# Mutating a minibinder against microsomal glutathione S-transferase 3

Target sequence: MPHYALLSIPAMWLTALYPHGHAVGLIKSANNNKWDNANSKGSAWSATLQKSIPADVLARYERAEAAHRNGLENLTFFGLAVLCAEWAGVPETTVGVSAWSFVALRLVYNALYLNTTDRKKSFARSGVWGVGTLICLSLFVQAALQ

Starting binder sequence: PPPNLSPEEARERRELRRSLGRKLDKVIAAFLSFIHYFLENDVDDDDAEEAFEALQRFTARVF

The two are predicted to dock like this:
Amino acid sequence: MPHYALLSIPAMWLTALYPHGHAVGLIKSANNNKWDNANSKGSAWSATLQKSIPADVLARYERAEAAHRNGLENLTFFGLAVLCAEWAGVPETTVGVSAWSFVALRLVYNALYLNTTDRKKSFARSGVWGVGTLICLSLFVQAALQ
Amino acid sequence: PPPNLSPEEARERRELRRSLGRKLDKVIAAFLSFIHYFLENDVDDDDAEEAFEALQRFTARVF
Repeated sequence: MPHYALLSIPAMWLTALYPHGHAVGLIKSANNNKWDNANSKGSAWSATLQKSIPADVLARYERAEAAHRNGLENLTFFGLAVLCAEWAGVPETTVGVSAWSFVALRLVYNALYLNTTDRKKSFARSGVWGVGTLICLSLFVQAALQ
Repeated sequence: PPPNLSPEEARERRELRRSLGRKLDKVIAAFLSFIHYFLENDVDDDDAEEAFEALQRFTARVF
């Protein structure tokens, strides 16, 4: 059986990239197609955007960048979980279902992060993140005790 | 793959794996129920925070 679960790692990477592309697009359309690629993560760039961008656009940009950072932070943990499970010989259907469920949850997480300002929905977002984290923990446990 | 396990050690490992797996499944189910709560109800901020804290307490109890 092919190790289709391994493809979930680049798929997860793509889900982390999408919010960044969305953020850049929002800023370019509101900032006369200008983006500071050299210093896009600095406080000077953030201060510049606060002066030149409508507050609602800036809020959407900041949420998109937060989703992007969260995706990259979780990519390492997820990737290691999949790799460890594959290395340890965890059954491929288990790894595949777990891995692709995690990717699906990331799409939901991104949507909740990009489209919600409500505090109650932030708790729903945390719940979705928690399910994903527990899936990864399950893969690590199965790998370790295989 | 672990090398050189006695039959007893192999059984203990399988039992531990199953036991931890069941605990993780319970907590996953609780998190999914928490998410479902938001999908089926118009939950205010205080109720959402209380539900999340209850979920955290349940999780701690399982482990």

The target was microsomal glutathione S-transferase 3 from leotiomyceta, and the binder was a miniprotein of 63 residues. All structures and binding outcomes came from a computer model, and none was measured.

The site ran along a mostly helical stretch at the target's C-terminal end. The binder's first helix followed a largely nonpolar surface from target Leu145, past Val141 and Leu134, to Gly127. A loop and the second helix met target Arg119, Lys120 and Phe123. All mutations were in the binder, and residues numbered above 63 belong to the target.

## Leu16Phe

Leu16, in the first helix, rested against target Leu145. With phenylalanine there, the mutant came out behind the starting design in the prediction. The model could not place it reliably, so its contacts were unknown, but a rigid ring may have fitted less well than leucine.

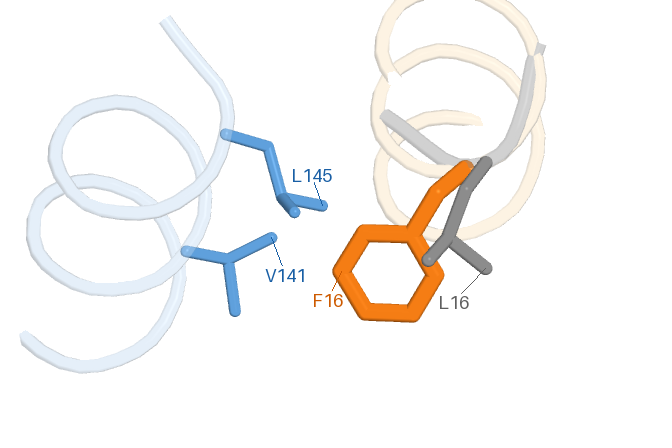
Leu16Phe overlaid on the earlier pose, with the old side chain in gray, the new one in orange and target Val141 and Leu145 in blue. In every panel, a dashed line is a polar contact in that particular model; the text goes by what most predictions agree on, which may be fewer bonds.

## Asp45Trp

Asp45, in the second helix, touched target Arg119 and hydrogen-bonded to the backbone of Lys120. Tryptophan was predicted to be damaging, and no dependable complex emerged. A small carboxylate probably suited this positively charged spot better than a bulky ring.

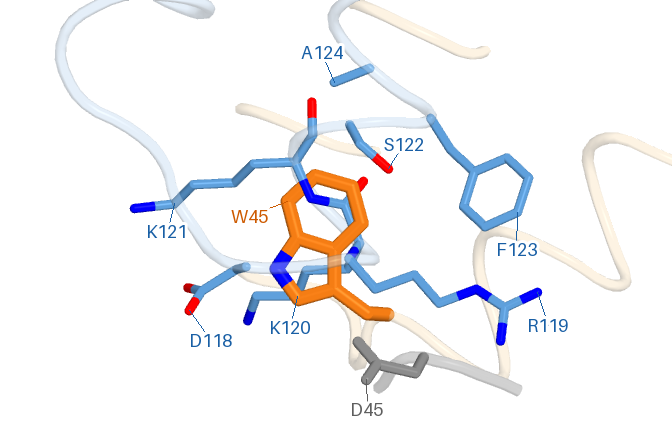
Asp45Trp overlaid on the earlier pose, beside target residues Asp118 to Ala124.

## Arg17Lys

Arg17 lay against target Leu145 and hydrogen-bonded to its backbone. Lysine came out behind in the prediction, with its placement uncertain. Since the positive charge was kept, arginine's reach and hydrogen-bonding geometry may have been what mattered.

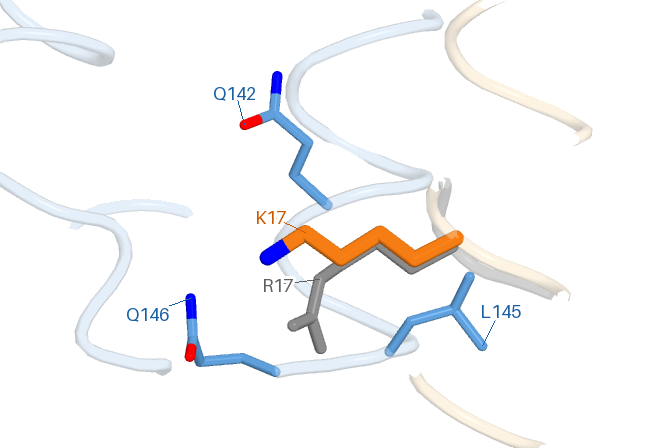
Arg17Lys with target Gln142, Leu145 and Gln146.

## Leu32Val/Glu49Asp

Leu32 touched target Val131, while Glu49 formed a salt bridge with Arg119 and leaned on Phe123. Shortening both was predicted to be damaging. The new contacts were unresolved; either side chain might have fallen short of its partners despite keeping its chemical character.

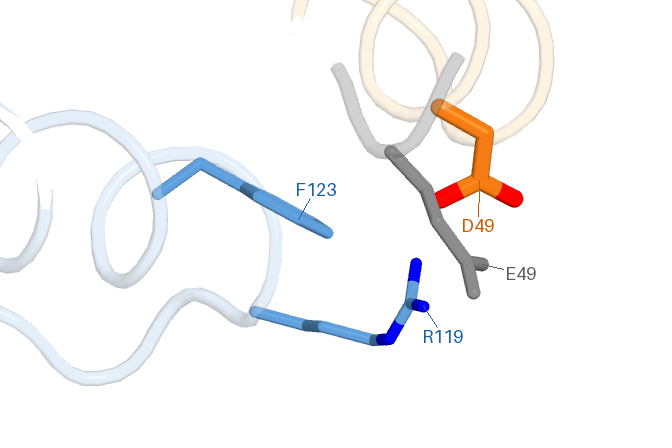
Glu49Asp with target Arg119 and Phe123.

## Val43Asp

Val43, in the loop, hydrogen-bonded to target Lys120 through its own backbone. The prediction put the aspartate mutant behind the starting design and gave it no trustworthy position. The old contact did not explain this, since aspartate has the same backbone groups.

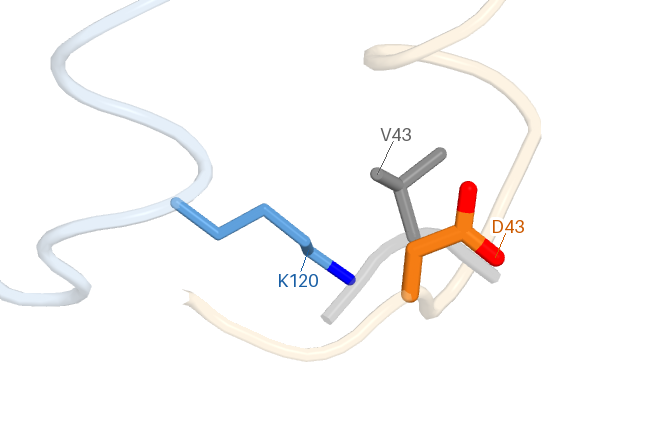
Val43Asp with target Lys120.

## Leu20Phe/Asp45Met

Leu20 sat against target Val141, and Asp45 engaged Arg119 and the Lys120 backbone. This mutant came out far behind in the prediction, without a well-defined complex. Methionine would be a poor substitute for a hydrogen-bonding carboxylate, although its effect could not be separated from that of the new ring.

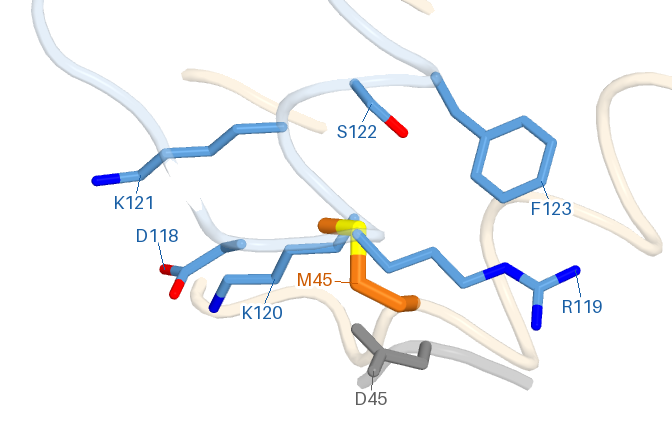
Asp45Met overlaid on the earlier pose, beside target residues Asp118 to Phe123.

## Arg13Ser/Ala48Ile

Arg13 touched target Leu145, and Ala48 was tucked against Lys120 and Phe123. Together the mutations were predicted to be severely damaging. No reliable structure showed why, but serine may have been too short at one end of the site, or isoleucine too bulky at the other.

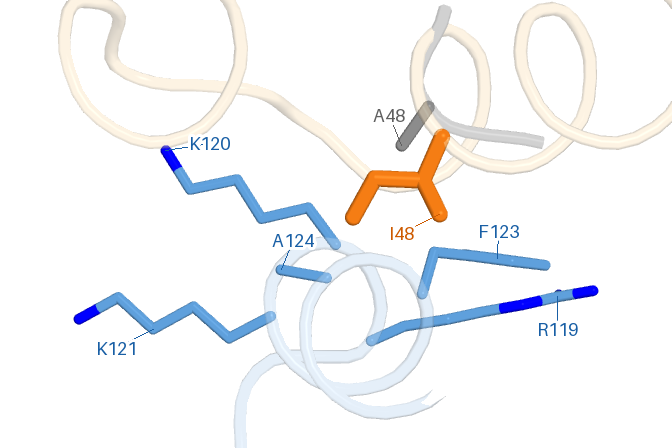
Ala48Ile overlaid on the earlier pose, near target Lys120, Phe123 and Ala124.

## Arg13Leu/Phe52Ile

Arg13 bordered target Leu145, while Phe52 in the second helix met Phe123 and Ser126. The double mutant fell far behind in the prediction, and its binding geometry remained unclear. Losing the aromatic contact with target Phe123 was a plausible cause, as was losing the long arginine.

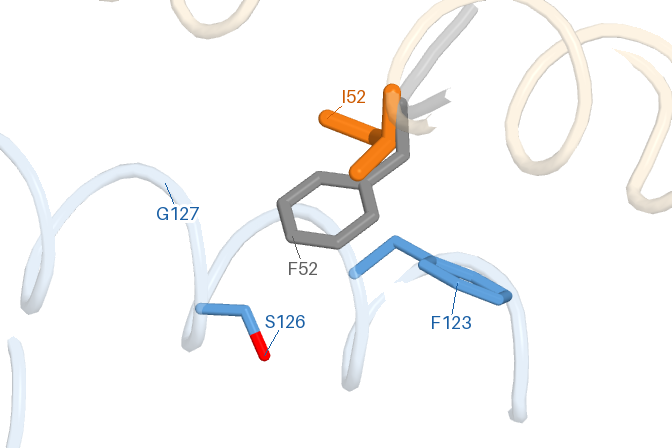
Phe52Ile overlaid on the earlier pose, with target Phe123, Ser126 and Gly127.

## Leu16Asn/Asp42Ser

Leu16 made a nonpolar contact with target Leu145, and Asp42 formed a salt bridge with Lys120. The model predicted heavy damage from this pair and settled on no convincing arrangement. Each mutation presumably removed a chemical match, one hydrophobic and the other electrostatic.

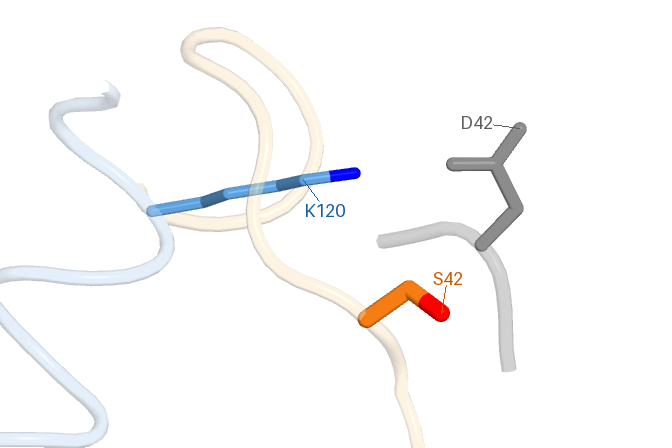
Asp42Ser overlaid on the earlier pose, with target Lys120.

## Leu24Arg

Leu24 faced target Ser138 from the middle of the first helix. Arginine came out far behind in the prediction. Its contacts could not be established, but target Ser138 lay among Leu134, Leu137 and Val141, where burying a charge would probably be costly.

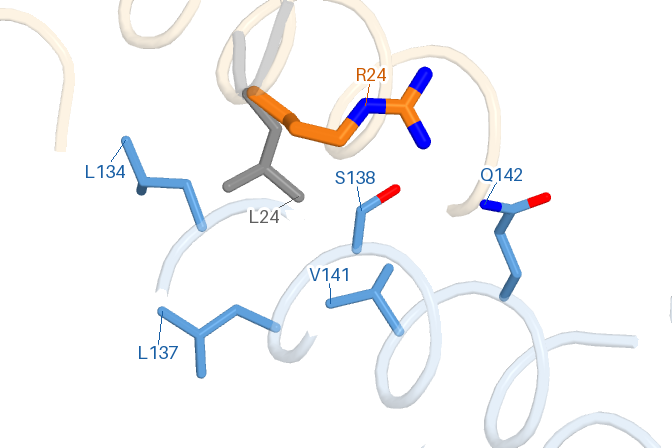
Leu24Arg overlaid on the earlier pose, near target Leu134, Leu137, Ser138 and Val141.

## Arg17Met/Ile35Met

Arg17 touched target Leu145 and hydrogen-bonded to its backbone, while Ile35 covered Gly127 and Val128. Two methionines were predicted to be very damaging, leaving the complex poorly defined. Methionine's side chain could not donate arginine's hydrogen bond, and it may also have packed less snugly than the branched isoleucine.

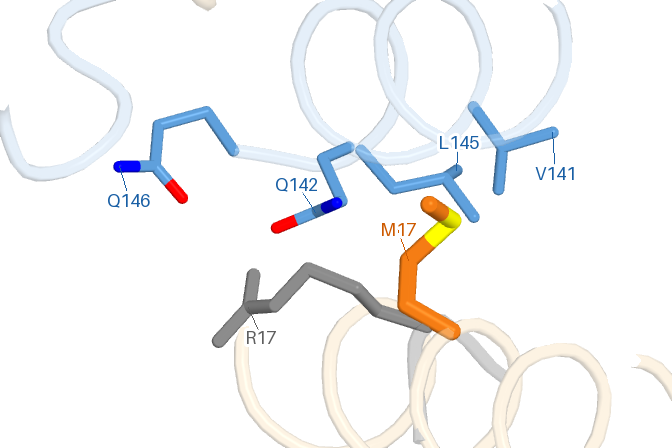
Arg17Met overlaid on the earlier pose, with target Val141, Gln142, Leu145 and Gln146.

## Phe31Leu

Phe31 spread across target Gly127, Gly130, Val131 and Leu134. The leucine mutant came out behind in the prediction and could not be positioned with certainty. Glycines leave a shallow hollow on a helix, which a broad ring probably filled better.

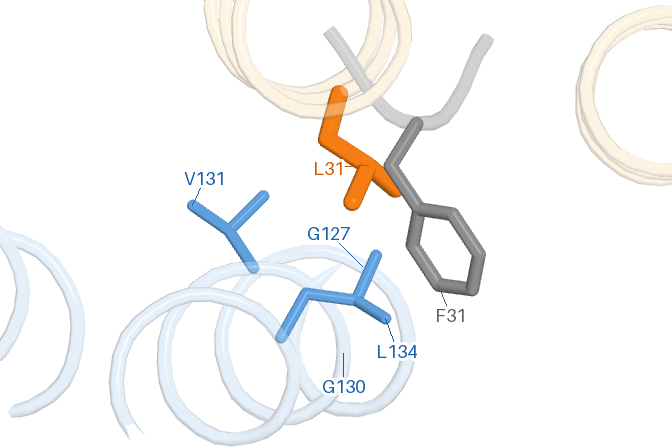
Phe31Leu with target Gly127, Gly130, Val131 and Leu134.

## Phe34Leu/Ile35Asp

Phe34 lay on target Phe123 and Gly127, and Ile35 on Gly127 and Val128. The predicted damage was large, so the starting design remained the best design so far. There was no dependable structure, but a charge on this nonpolar surface was a likely burden, and the lost ring may have added to it.

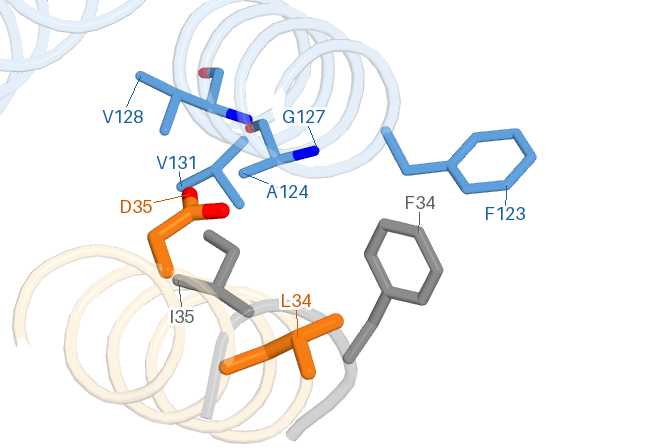
Phe34Leu/Ile35Asp with target Phe123, Ala124, Gly127, Val128 and Val131.

## Leu24Phe

Leu24, whose contact was with target Ser138, was changed to phenylalanine. The mutant came out ahead in the prediction and became the best design so far. The ring kept the contact with target Ser138 and also reached Leu134, Leu137 and Val141. It probably helped by covering hydrophobic surface that leucine had left open, without the charge that came with arginine.

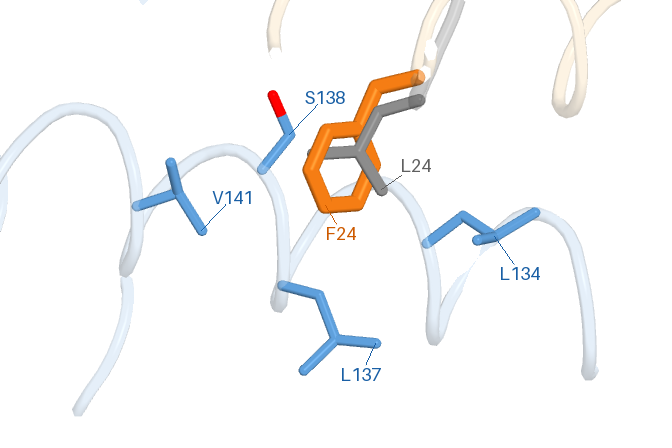
Leu24Phe with target Leu134, Leu137, Ser138 and Val141.

## Leu20Phe/Phe24Leu

This pair moved the ring one helical turn. Beforehand, Leu20 touched target Val141, and Phe24 spanned Leu134, Leu137, Ser138 and Val141. The swap was predicted to be damaging, so Leu20 and Phe24 stayed.

In the mutant, Phe20 reached target Ser138 and Val141, but Leu24 met only Leu134. Farther away, Leu32 lost target Val131 and Phe52 lost Ser126, suggesting that the binder had shifted. With composition unchanged, the location of the ring appeared to matter.

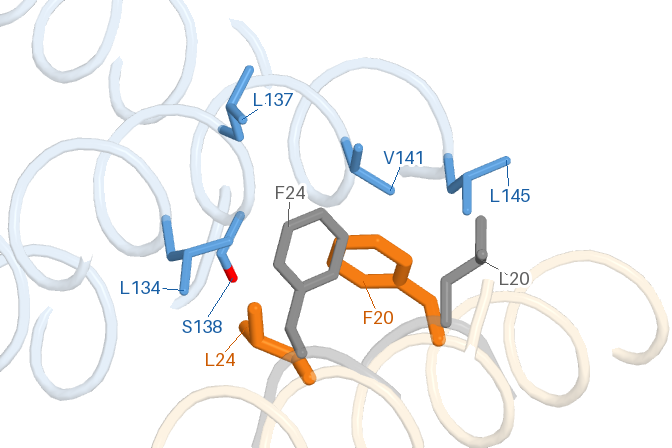
Leu20Phe/Phe24Leu with target Leu134, Leu137, Ser138, Val141 and Leu145.

## Phe38Val/Val43Asp

In the design carrying Phe24, Phe38 touched target Lys120, Phe123 and Ala124, and the Val43 backbone hydrogen-bonded to Lys120. The pair was predicted to be advantageous, and both mutations were carried forward.

Val38 kept target Lys120 and Ala124, whereas Asp43 only grazed Lys120. Nearby, Leu39 gained a contact with target Ala124, the Asn41 backbone hydrogen-bonded to Lys120, and Asp45 recovered the bond to the Lys120 backbone seen at the start. The region may have settled more favorably around the target lysine. Val43Asp alone had come out behind, but in a different background, and Phe38Val was never tested alone, so neither could take sole credit.

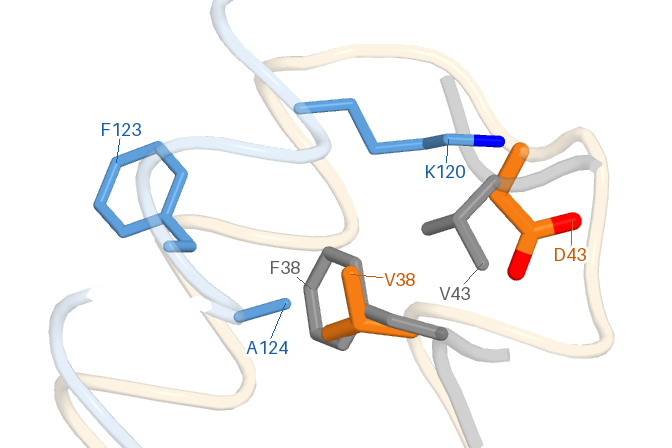
Phe38Val/Val43Asp with target Lys120, Phe123 and Ala124.

## Phe24Asp

Phe24 covered target Leu134, Leu137, Ser138 and Val141. With aspartate in its place, the mutant came out far behind the best design so far in the prediction. Although no reliable complex was obtained, the result echoed Leu24Arg: this patch seemed to disfavor charge of either sign.

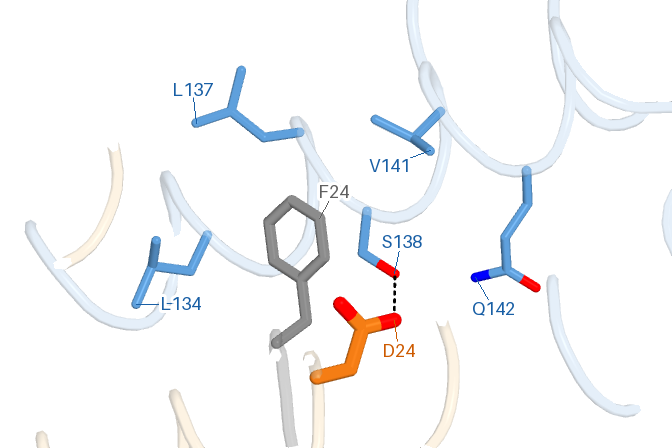
Phe24Asp with target Leu134, Leu137, Ser138, Val141 and Gln142.

## Arg17Trp

Arg17 still rested on target Leu145 and hydrogen-bonded to its backbone. Tryptophan was predicted to be damaging and was not kept. It touched target Val141, Gln142 and Leu145 but lacked the hydrogen bond. Elsewhere, Pro1 gained a contact with target Trp87, while Leu20 lost Val141 and Ala48 lost Phe123. Wider packing at position 17 apparently did not make up for these losses.

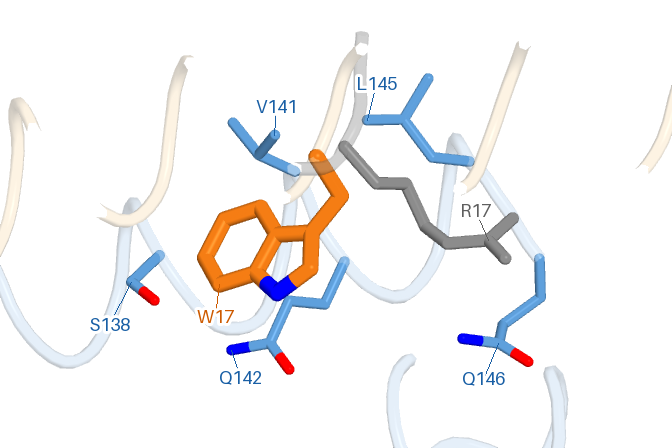
Arg17Trp with target Ser138, Val141, Gln142, Leu145 and Gln146.

## Pro2Asn

Pro2, in the binder's N-terminal loop, lay against Gln146, the last residue of the target sequence. Asparagine came out ahead in the prediction and was kept. It hydrogen-bonded to the backbone of target Gln146. An amide side chain, which can donate hydrogen bonds as proline cannot, probably suited this polar chain end.

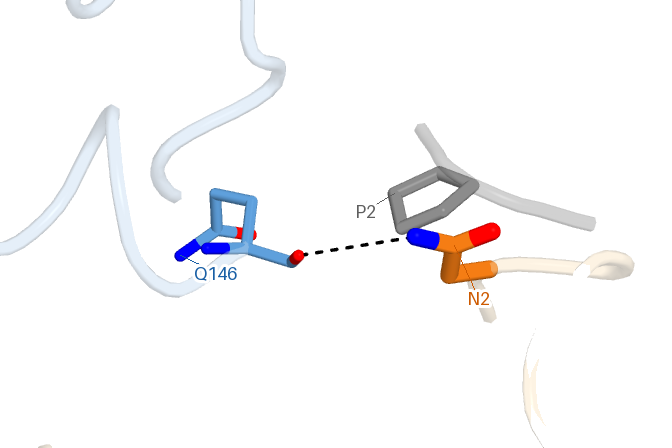
Pro2Asn beside target Gln146, with the earlier binder overlaid on the new pose.

## Pro2Asn/Leu24Phe/Phe38Val/Val43Asp

The best design overall carried these four mutations. It came out far ahead of the starting design in the prediction, and its interface was modelled with confidence.

Final binder sequence: PNPNLSPEEARERRELRRSLGRKFDKVIAAFLSFIHYVLENDDDDDDAEEAFEALQRFTARVF

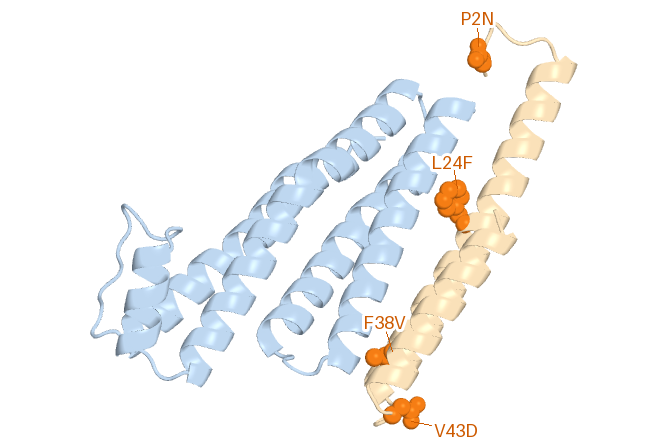
The whole final complex, with the target in pale blue, the binder in pale orange and the side chains that differ from the start as orange spheres.

## What this target wants from a binder

The predictions favored a long hydrophobic face on the first helix, with aromatic rings in particular places: Phe24 over target Leu134, Leu137, Ser138 and Val141, and Phe31 over Gly127 and Gly130. Leu16, Leu20, Val27, Ile28, Leu32, Phe34 and Ile35 filled out that face, though most were not tested individually.

At the ends of the site, the predictions favored well-placed polar groups. Asn2, Arg13 and Arg17 hydrogen-bonded to the target's C-terminal backbone, and no replacement tried for Arg17 matched it. At the other end, Asp42, Asp45 and Glu49 engaged target Arg119 and Lys120, while the small Ala48 and aromatic Phe52 met Phe123. Val38 and Asp43 were favored as a pair.

The changes to avoid, according to the predictions, were a charge at position 24, a leucine in place of the ring at 31, and large rings at 16, 17 or 45. Paired mutations also cautioned, less directly, against a charge at 35, extra bulk at 48 and disturbing the salt bridges. Added size appeared to help where there was open hydrophobic surface to cover and the neighboring contacts could be kept.